# Heavy and light chain mutations in an Fv against a Vibrio antidote protein

An arginine in a loop, with a lysine right beside it, marked this site on the addiction module antidote protein from Vibrio. Both chains of the starting antibody Fv reached it. No experiments stand behind the structures or binding outcomes here; all are predictions.

Target sequence: MKETIEKINQAIERCEHQELAYQVGKIAREKGMSHLADKTGLSRETLYRTLSRKGNPCLKTVLVVMNELGLKLSCDQSS

Starting Fv: VH: QVQLVQSGAEVKKPGASVKVSCKASGYTFTDLDIHWVRQAPGQGLEWMGYIDPSNGDTKYNEKFRGKATMTSDTSASTAYMELSSLRSDDTAVYYCARETFPGLGMDYWGQGTTVTVSS VL: DIVMTQSPSTLSASVGDRVTITCKASQDIYDHLAWYQQKPGKAPKLLISDASSLQSGVPSRFSGSGSGTEFTLTISSLQPDDFATYFCQQDRSLTLTFGQGTKLEIK

The predicted pose of the binder on its target:
């Protein structure tokens, strides 16, 4: 969990959207895809694929999934 | 219960072609990608490419582009790999393997098909 | 292509030893690394995915660690069944690559 969150932050910093999707997917697979499928309106299969190495989820899917997993996005202005 | 069964050993002459089959059972064939991996005698593993059986999409290792052709028959739950213009350095064991969802590894492998190319 | 370099190429060890095999990637692959075991005449067997996730049915004496460019496979107490060749494999890229293999031999 803690290491996966660090990788999420690295993917965001590096602008690597597919890596972000994959790392979020790793937490989602641990906590259960059926519940998230219900919340996102996607089938379990579609959710597995969209949160995979080949996935490109829309921003809405990422935000909904992260919120359901208890993950917060925030931004800071750099100097 | 998941099983990948490959076609039997082949002996071919240079210039011939061979088509290796990989029949899947115990899961929904179109759900997961099938990868092909070769291993020359005394050598390591070399990834050749994959096919997505749900839509026929393929990706090849550039080394094998033009040499290998990967197809599938969803009604038979079978993946195929054809090697053309065989040469002696194509002698190897060829494996098919099922990948779980992308990035989670190849969890089931066929038994391997030995292809021998000799004059 | 992402080059995966394993060390050592051959490792001699005795039953009961703690064994560590290293895999280095030519670029950052996060945790997109799998470990396979292969015995002569047999297909490879998946041991570990995501650098550290142990596959079902794999003995707990196997463990994986690392991220970025350096990864290790550890066998905490070597058993006779563990003498085999081990491969790492990255799937950060859709073009998958294997390490060259590490042959673990009985001393």

Numbering is sequential along each chain, not by an antibody scheme. Binder residues are labelled heavy or light, and all others belong to the target. Each variant was built on the incumbent, the best design up to that point.

## Heavy T100->Y and heavy G103->S

With heavy T100->Y and heavy G103->S, the predicted interface was better than the starting one. In CDR-H3, the threonine had no steady contact, whereas the tyrosine lay against R29 and hydrogen-bonded to it. The serine only grazed Y22, losing the glycine's backbone hydrogen bond. Aromatic rings suit arginine's flat guanidinium group, but neither mutation was tested alone. Both were carried forward.

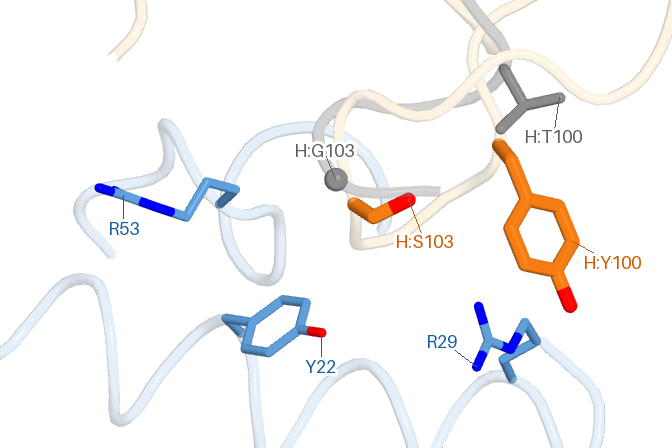
Heavy T100->Y and heavy G103->S are shown with Y22, R29 and R53, old side chains in gray, new ones in orange and target residues in blue. Here and below, any dashes link polar atoms that lie close in one sampled model; a bond that most other predictions lack is treated as absent in the text.

## Heavy D31->T and light S49->G

Following heavy D31->T and light S49->G, the Fv was expected to bind less tightly. The CDR-H1 aspartate had formed a salt bridge with R44 and rested on Y48, while threonine merely brushed E45 and R49. The light framework position had no steady contact either way, so the lost ion pair was a suspect, though unproven.

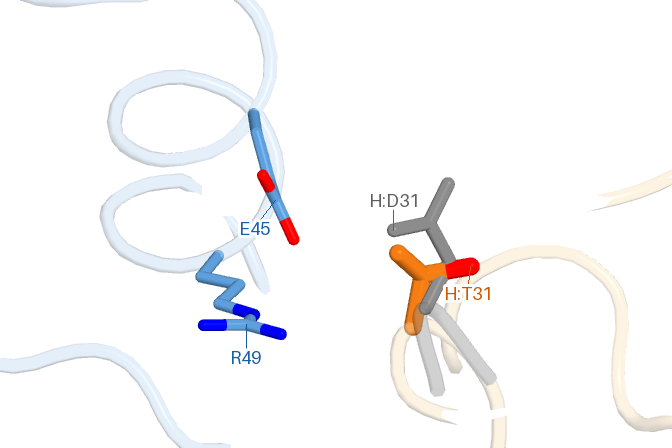
Heavy D31->T is shown near E45 and R49, with the old binder laid onto the new pose.

## Heavy D33->W

Here heavy D33->W lowered predicted binding sharply. This CDR-H1 aspartate had paired with K54, and the variant could not be placed reliably. Replacing a small counter-charge with a bulky neutral ring plausibly spoiled both electrostatics and fit.

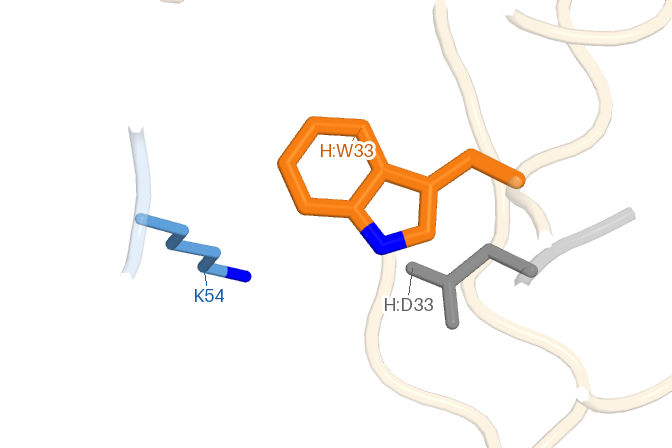
Heavy D33->W is shown beside K54.

## Heavy D52->F

The modelled interface for heavy D52->F beat the incumbent's. CDR-H2 traded a salt bridge with R49 for packing against both E45 and R49, and heavy S54 gained a hydrogen bond to E45. Long charged side chains have hydrocarbon stems, and covering them apparently outweighed the ion pair. This variant became the incumbent.

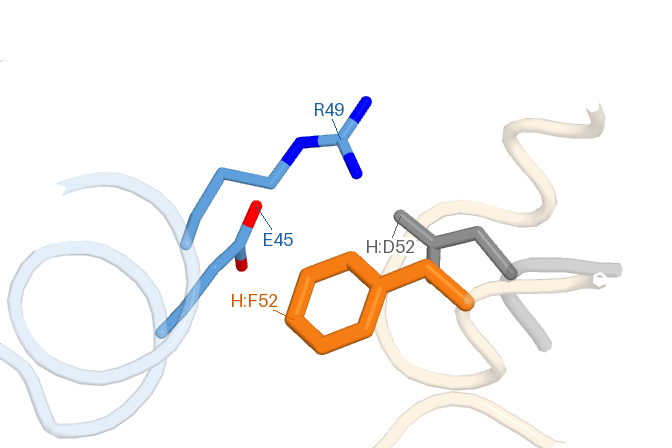
Heavy D52->F is shown with E45 and R49.

## Heavy Y100->E

After heavy Y100->E, the Fv was predicted to bind far less tightly. Glutamate made a salt bridge with R29 in place of the ring's packing, but heavy L32 left Y48 and heavy P102 lost its backbone hydrogen bond with R53. The new charge pair may have come at the expense of neighbouring loop geometry.

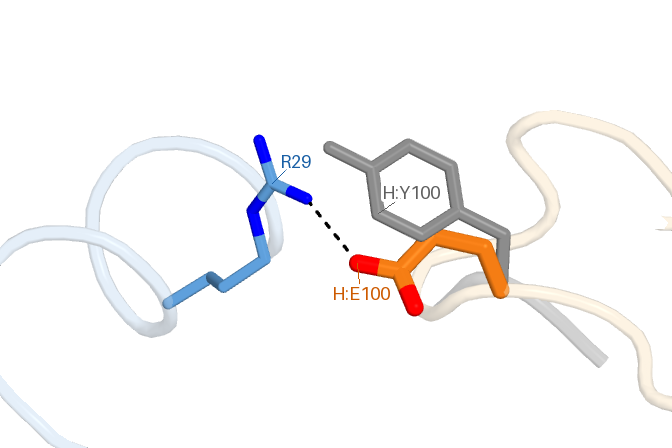
Heavy Y100->E is shown beside R29.

## Heavy F52->Y and heavy S103->N

Together, heavy F52->Y and heavy S103->N greatly reduced computed binding. The phenylalanine had covered E45 and R49, and the serine had skimmed Y22. No dependable complex emerged, so contacts could not explain the drop or divide the blame.

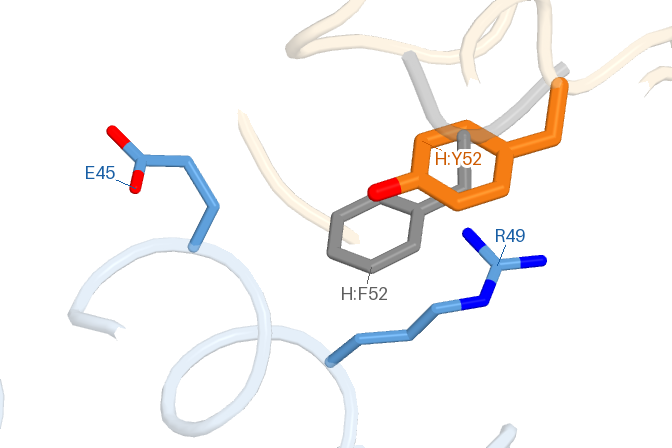
Heavy F52->Y is shown with E45 and R49.

## Heavy D57->Y

The predicted interface for heavy D57->Y was worse than the incumbent's. This CDR-H2 aspartate had packed against R49 and formed a salt bridge with it, whereas tyrosine hardly reached it. Unlike the ring at heavy 52, this one seemingly offered little in return for the lost charge.

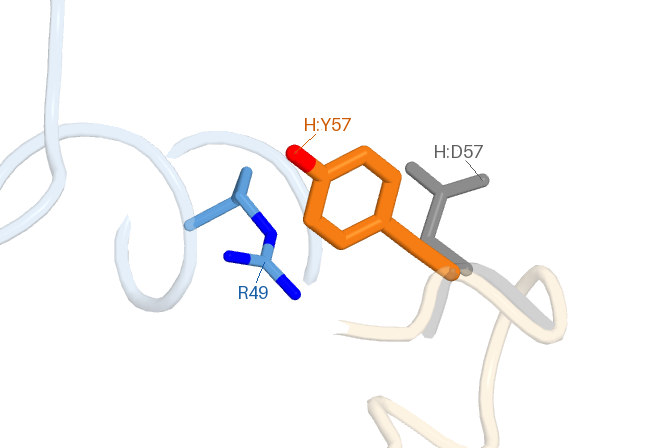
Heavy D57->Y is shown beside R49.

## Heavy D31->N and heavy Y100->N

Following heavy D31->N and heavy Y100->N, the Fv was expected to bind about as tightly as the incumbent, which stayed. Heavy N31 still rested on Y48 without the R44 salt bridge, and heavy N100 had no steady contact. Gains elsewhere, including a hydrogen bond from heavy T30 to E45, may have compensated.

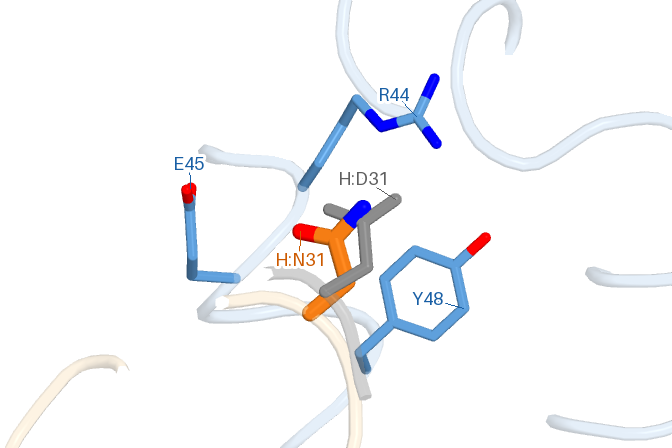
Heavy D31->N is shown with R44, E45 and Y48.

## Heavy S54->D

Here heavy S54->D lowered predicted binding. The CDR-H2 serine had hydrogen-bonded to E45. Aspartate still touched that glutamate but set one negative charge beside another, probably turning attraction into repulsion.

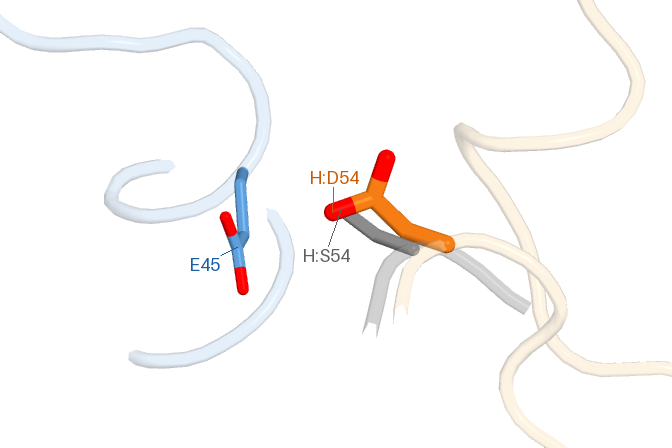
Heavy S54->D is shown beside E45.

## Heavy N55->D and heavy E99->D

The computed interface for heavy N55->D with heavy E99->D was far worse than the incumbent's. The CDR-H2 asparagine had grazed E45, and the CDR-H3 glutamate had paired with K54. An added acid near E45 or a shorter one near K54 might have hurt, but the variant's placement was too uncertain to tell.

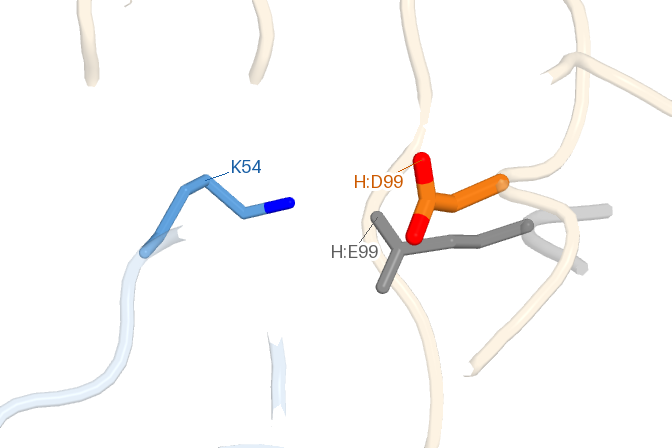
Heavy E99->D is shown beside K54.

## Heavy F101->Y and light H32->D

After heavy F101->Y and light H32->D, much weaker binding was predicted. The CDR-H3 phenylalanine had nestled among G25, R29, M33, Y48, L51 and S52, and the CDR-L1 histidine had hydrogen-bonded to E19 and R53. The variant gave no trustworthy structure. A hydroxyl in a largely nonpolar pocket and an acid facing E19 were both plausible causes.

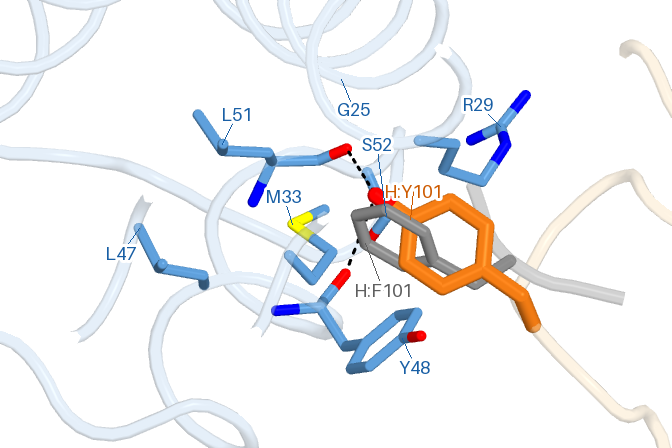
Heavy F101->Y is shown among G25, R29, M33, L47, Y48, L51 and S52.

## Heavy Y100->T and light H32->Q

Combining heavy Y100->T with light H32->Q cut modelled binding steeply. Threonine hydrogen-bonded to R29 but lacked the ring's packing, while glutamine held R53 and lost E19. Since an earlier variant had tolerated losing heavy Y100, suspicion leaned toward the light mutation, though it was not isolated.

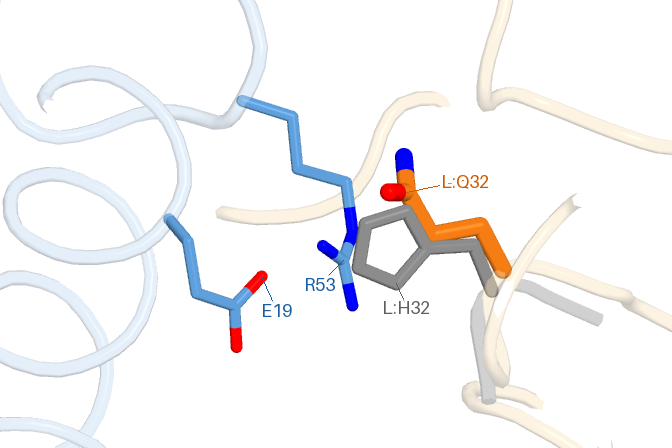
Light H32->Q is shown with E19 and R53.

## Heavy F52->Y and heavy G105->I

The predicted interface for heavy F52->Y with heavy G105->I was better than the incumbent's. Tyrosine preserved the packing against E45 and R49, and heavy 105 in CDR-H3 had no steady contact before or after. Contacts therefore left the gain unexplained, although replacing glycine can stiffen a loop. Both mutations were kept. With tyrosine acceptable here, heavy S103->N looked the likelier problem in the earlier pairing.

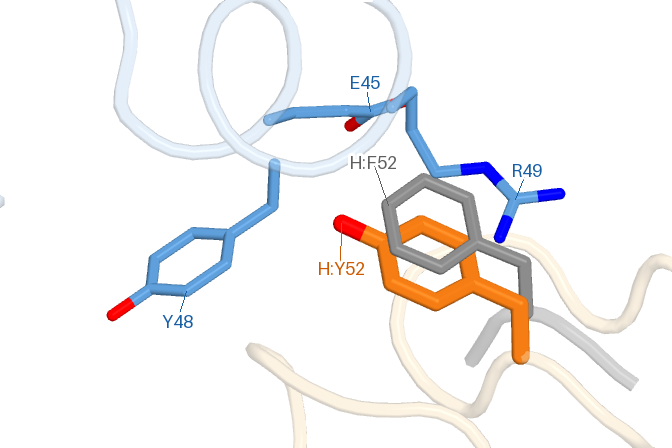
Heavy F52->Y is shown with E45, Y48 and R49.

## Heavy Y50->H

Following heavy Y50->H, expected binding was about unchanged, and the incumbent stayed. The smaller CDR-H2 ring lost contact with K54, while heavy D57 gained a salt bridge with R49. Either the two balanced or that packing mattered little.

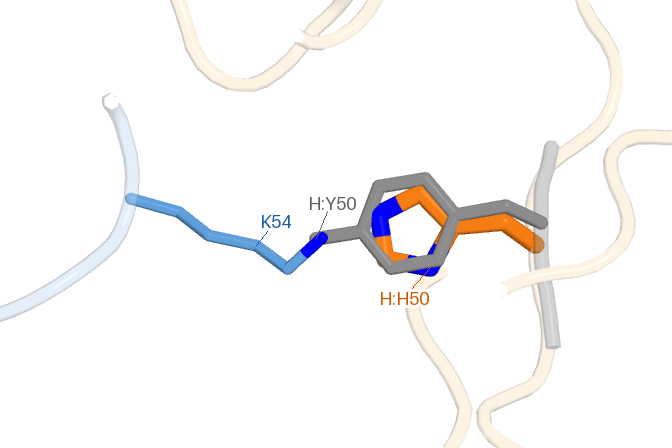
Heavy Y50->H is shown beside K54.

## Heavy D31->T and heavy S103->T

Here heavy D31->T with heavy S103->T lowered predicted binding. Heavy T31 stayed against Y48 but lost the hydrogen bond to it and the R44 salt bridge, while heavy T103 leaned on Y22. Threonine at heavy 31 had now appeared in two poorer variants. Because a variant with neutral asparagine had held level, branched shape may have mattered as well as charge.

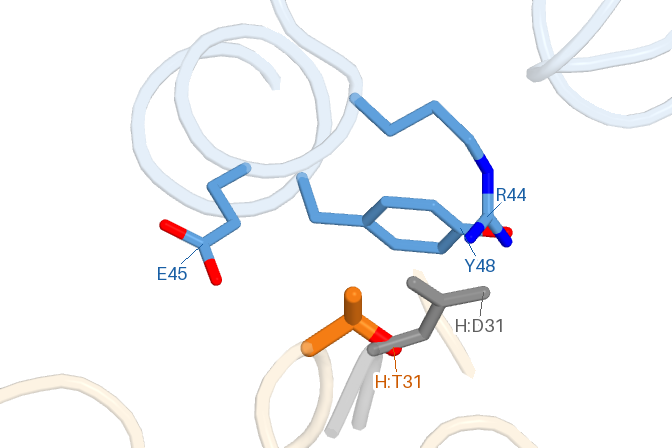
Heavy D31->T is shown with R44, E45 and Y48.

## Heavy F101->L

The modelled interface for heavy F101->L fell far below the incumbent's. Phenylalanine had filled the pocket around M33, Y48 and L51, and with leucine no reliable binding arrangement was found. Leucine is hydrophobic too, so the pocket probably needed the ring's size and flatness.

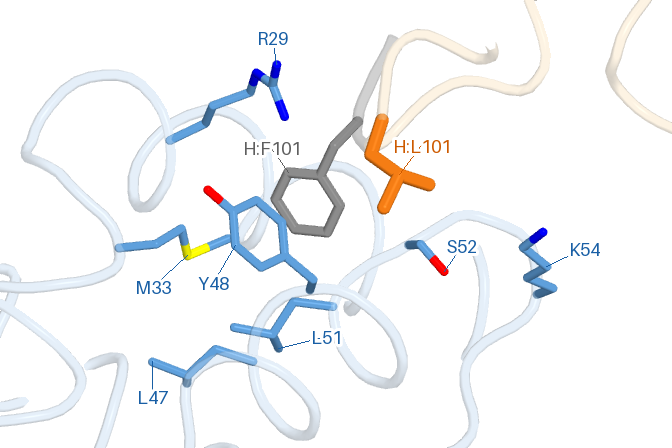
Heavy F101->L is shown among R29, M33, L47, Y48, L51, S52 and K54.

## Heavy N55->L and heavy E99->A

After heavy N55->L and heavy E99->A, the Fv was predicted to bind about as tightly as the incumbent. Leucine settled against E45 and R49, perhaps offsetting the K54 salt bridge that alanine gave up. That tolerance hinted that the earlier double-aspartate variant had suffered from more than a lost ion pair. Neither mutation was kept.

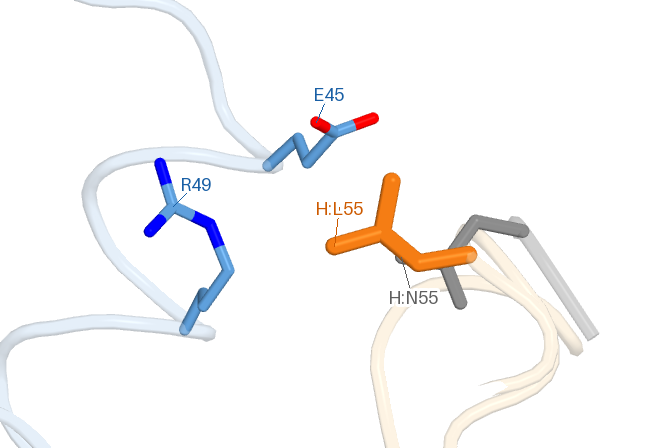
Heavy N55->L is shown with E45 and R49.

## The resulting Fv

The best design carried heavy D52->Y, heavy T100->Y, heavy G103->S and heavy G105->I, with the light chain unchanged. Its predicted binding was far better than the start's, and its interface was modelled with confidence.

Final Fv: VH: QVQLVQSGAEVKKPGASVKVSCKASGYTFTDLDIHWVRQAPGQGLEWMGYIYPSNGDTKYNEKFRGKATMTSDTSASTAYMELSSLRSDDTAVYYCAREYFPSLIMDYWGQGTTVTVSS VL: DIVMTQSPSTLSASVGDRVTITCKASQDIYDHLAWYQQKPGKAPKLLISDASSLQSGVPSRFSGSGSGTEFTLTISSLQPDDFATYFCQQDRSLTLTFGQGTKLEIK

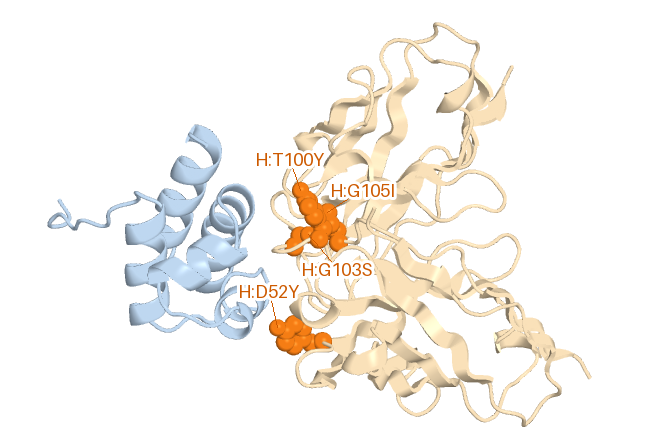
The whole complex is shown with the target in pale blue, the binder in pale orange and side chains that differ from the start as orange spheres.

## What this target wants

The predictions favored phenylalanine at heavy 101, in the pocket around M33, Y48 and L51, and aspartate at heavy 33, facing R49 and K54. They also favored an aromatic ring at heavy 52 across E45 and R49, serine at heavy 54 and aspartate at heavy 57. On the weaker evidence of paired mutations, they supported histidine at light 32 between E19 and R53, tyrosine at heavy 100 against R29, serine at heavy 103, isoleucine at heavy 105, and aspartate or asparagine at heavy 31. Light D50 and light D91 paired with R53 but were never varied, while heavy 50 and heavy 99 showed some latitude.

Although the site was rich in basic residues, adding acids did not help. The predictions argued against acids at heavy 54 and heavy 100, bulky rings at heavy 33 and heavy 57, and giving up the phenyl ring at heavy 101.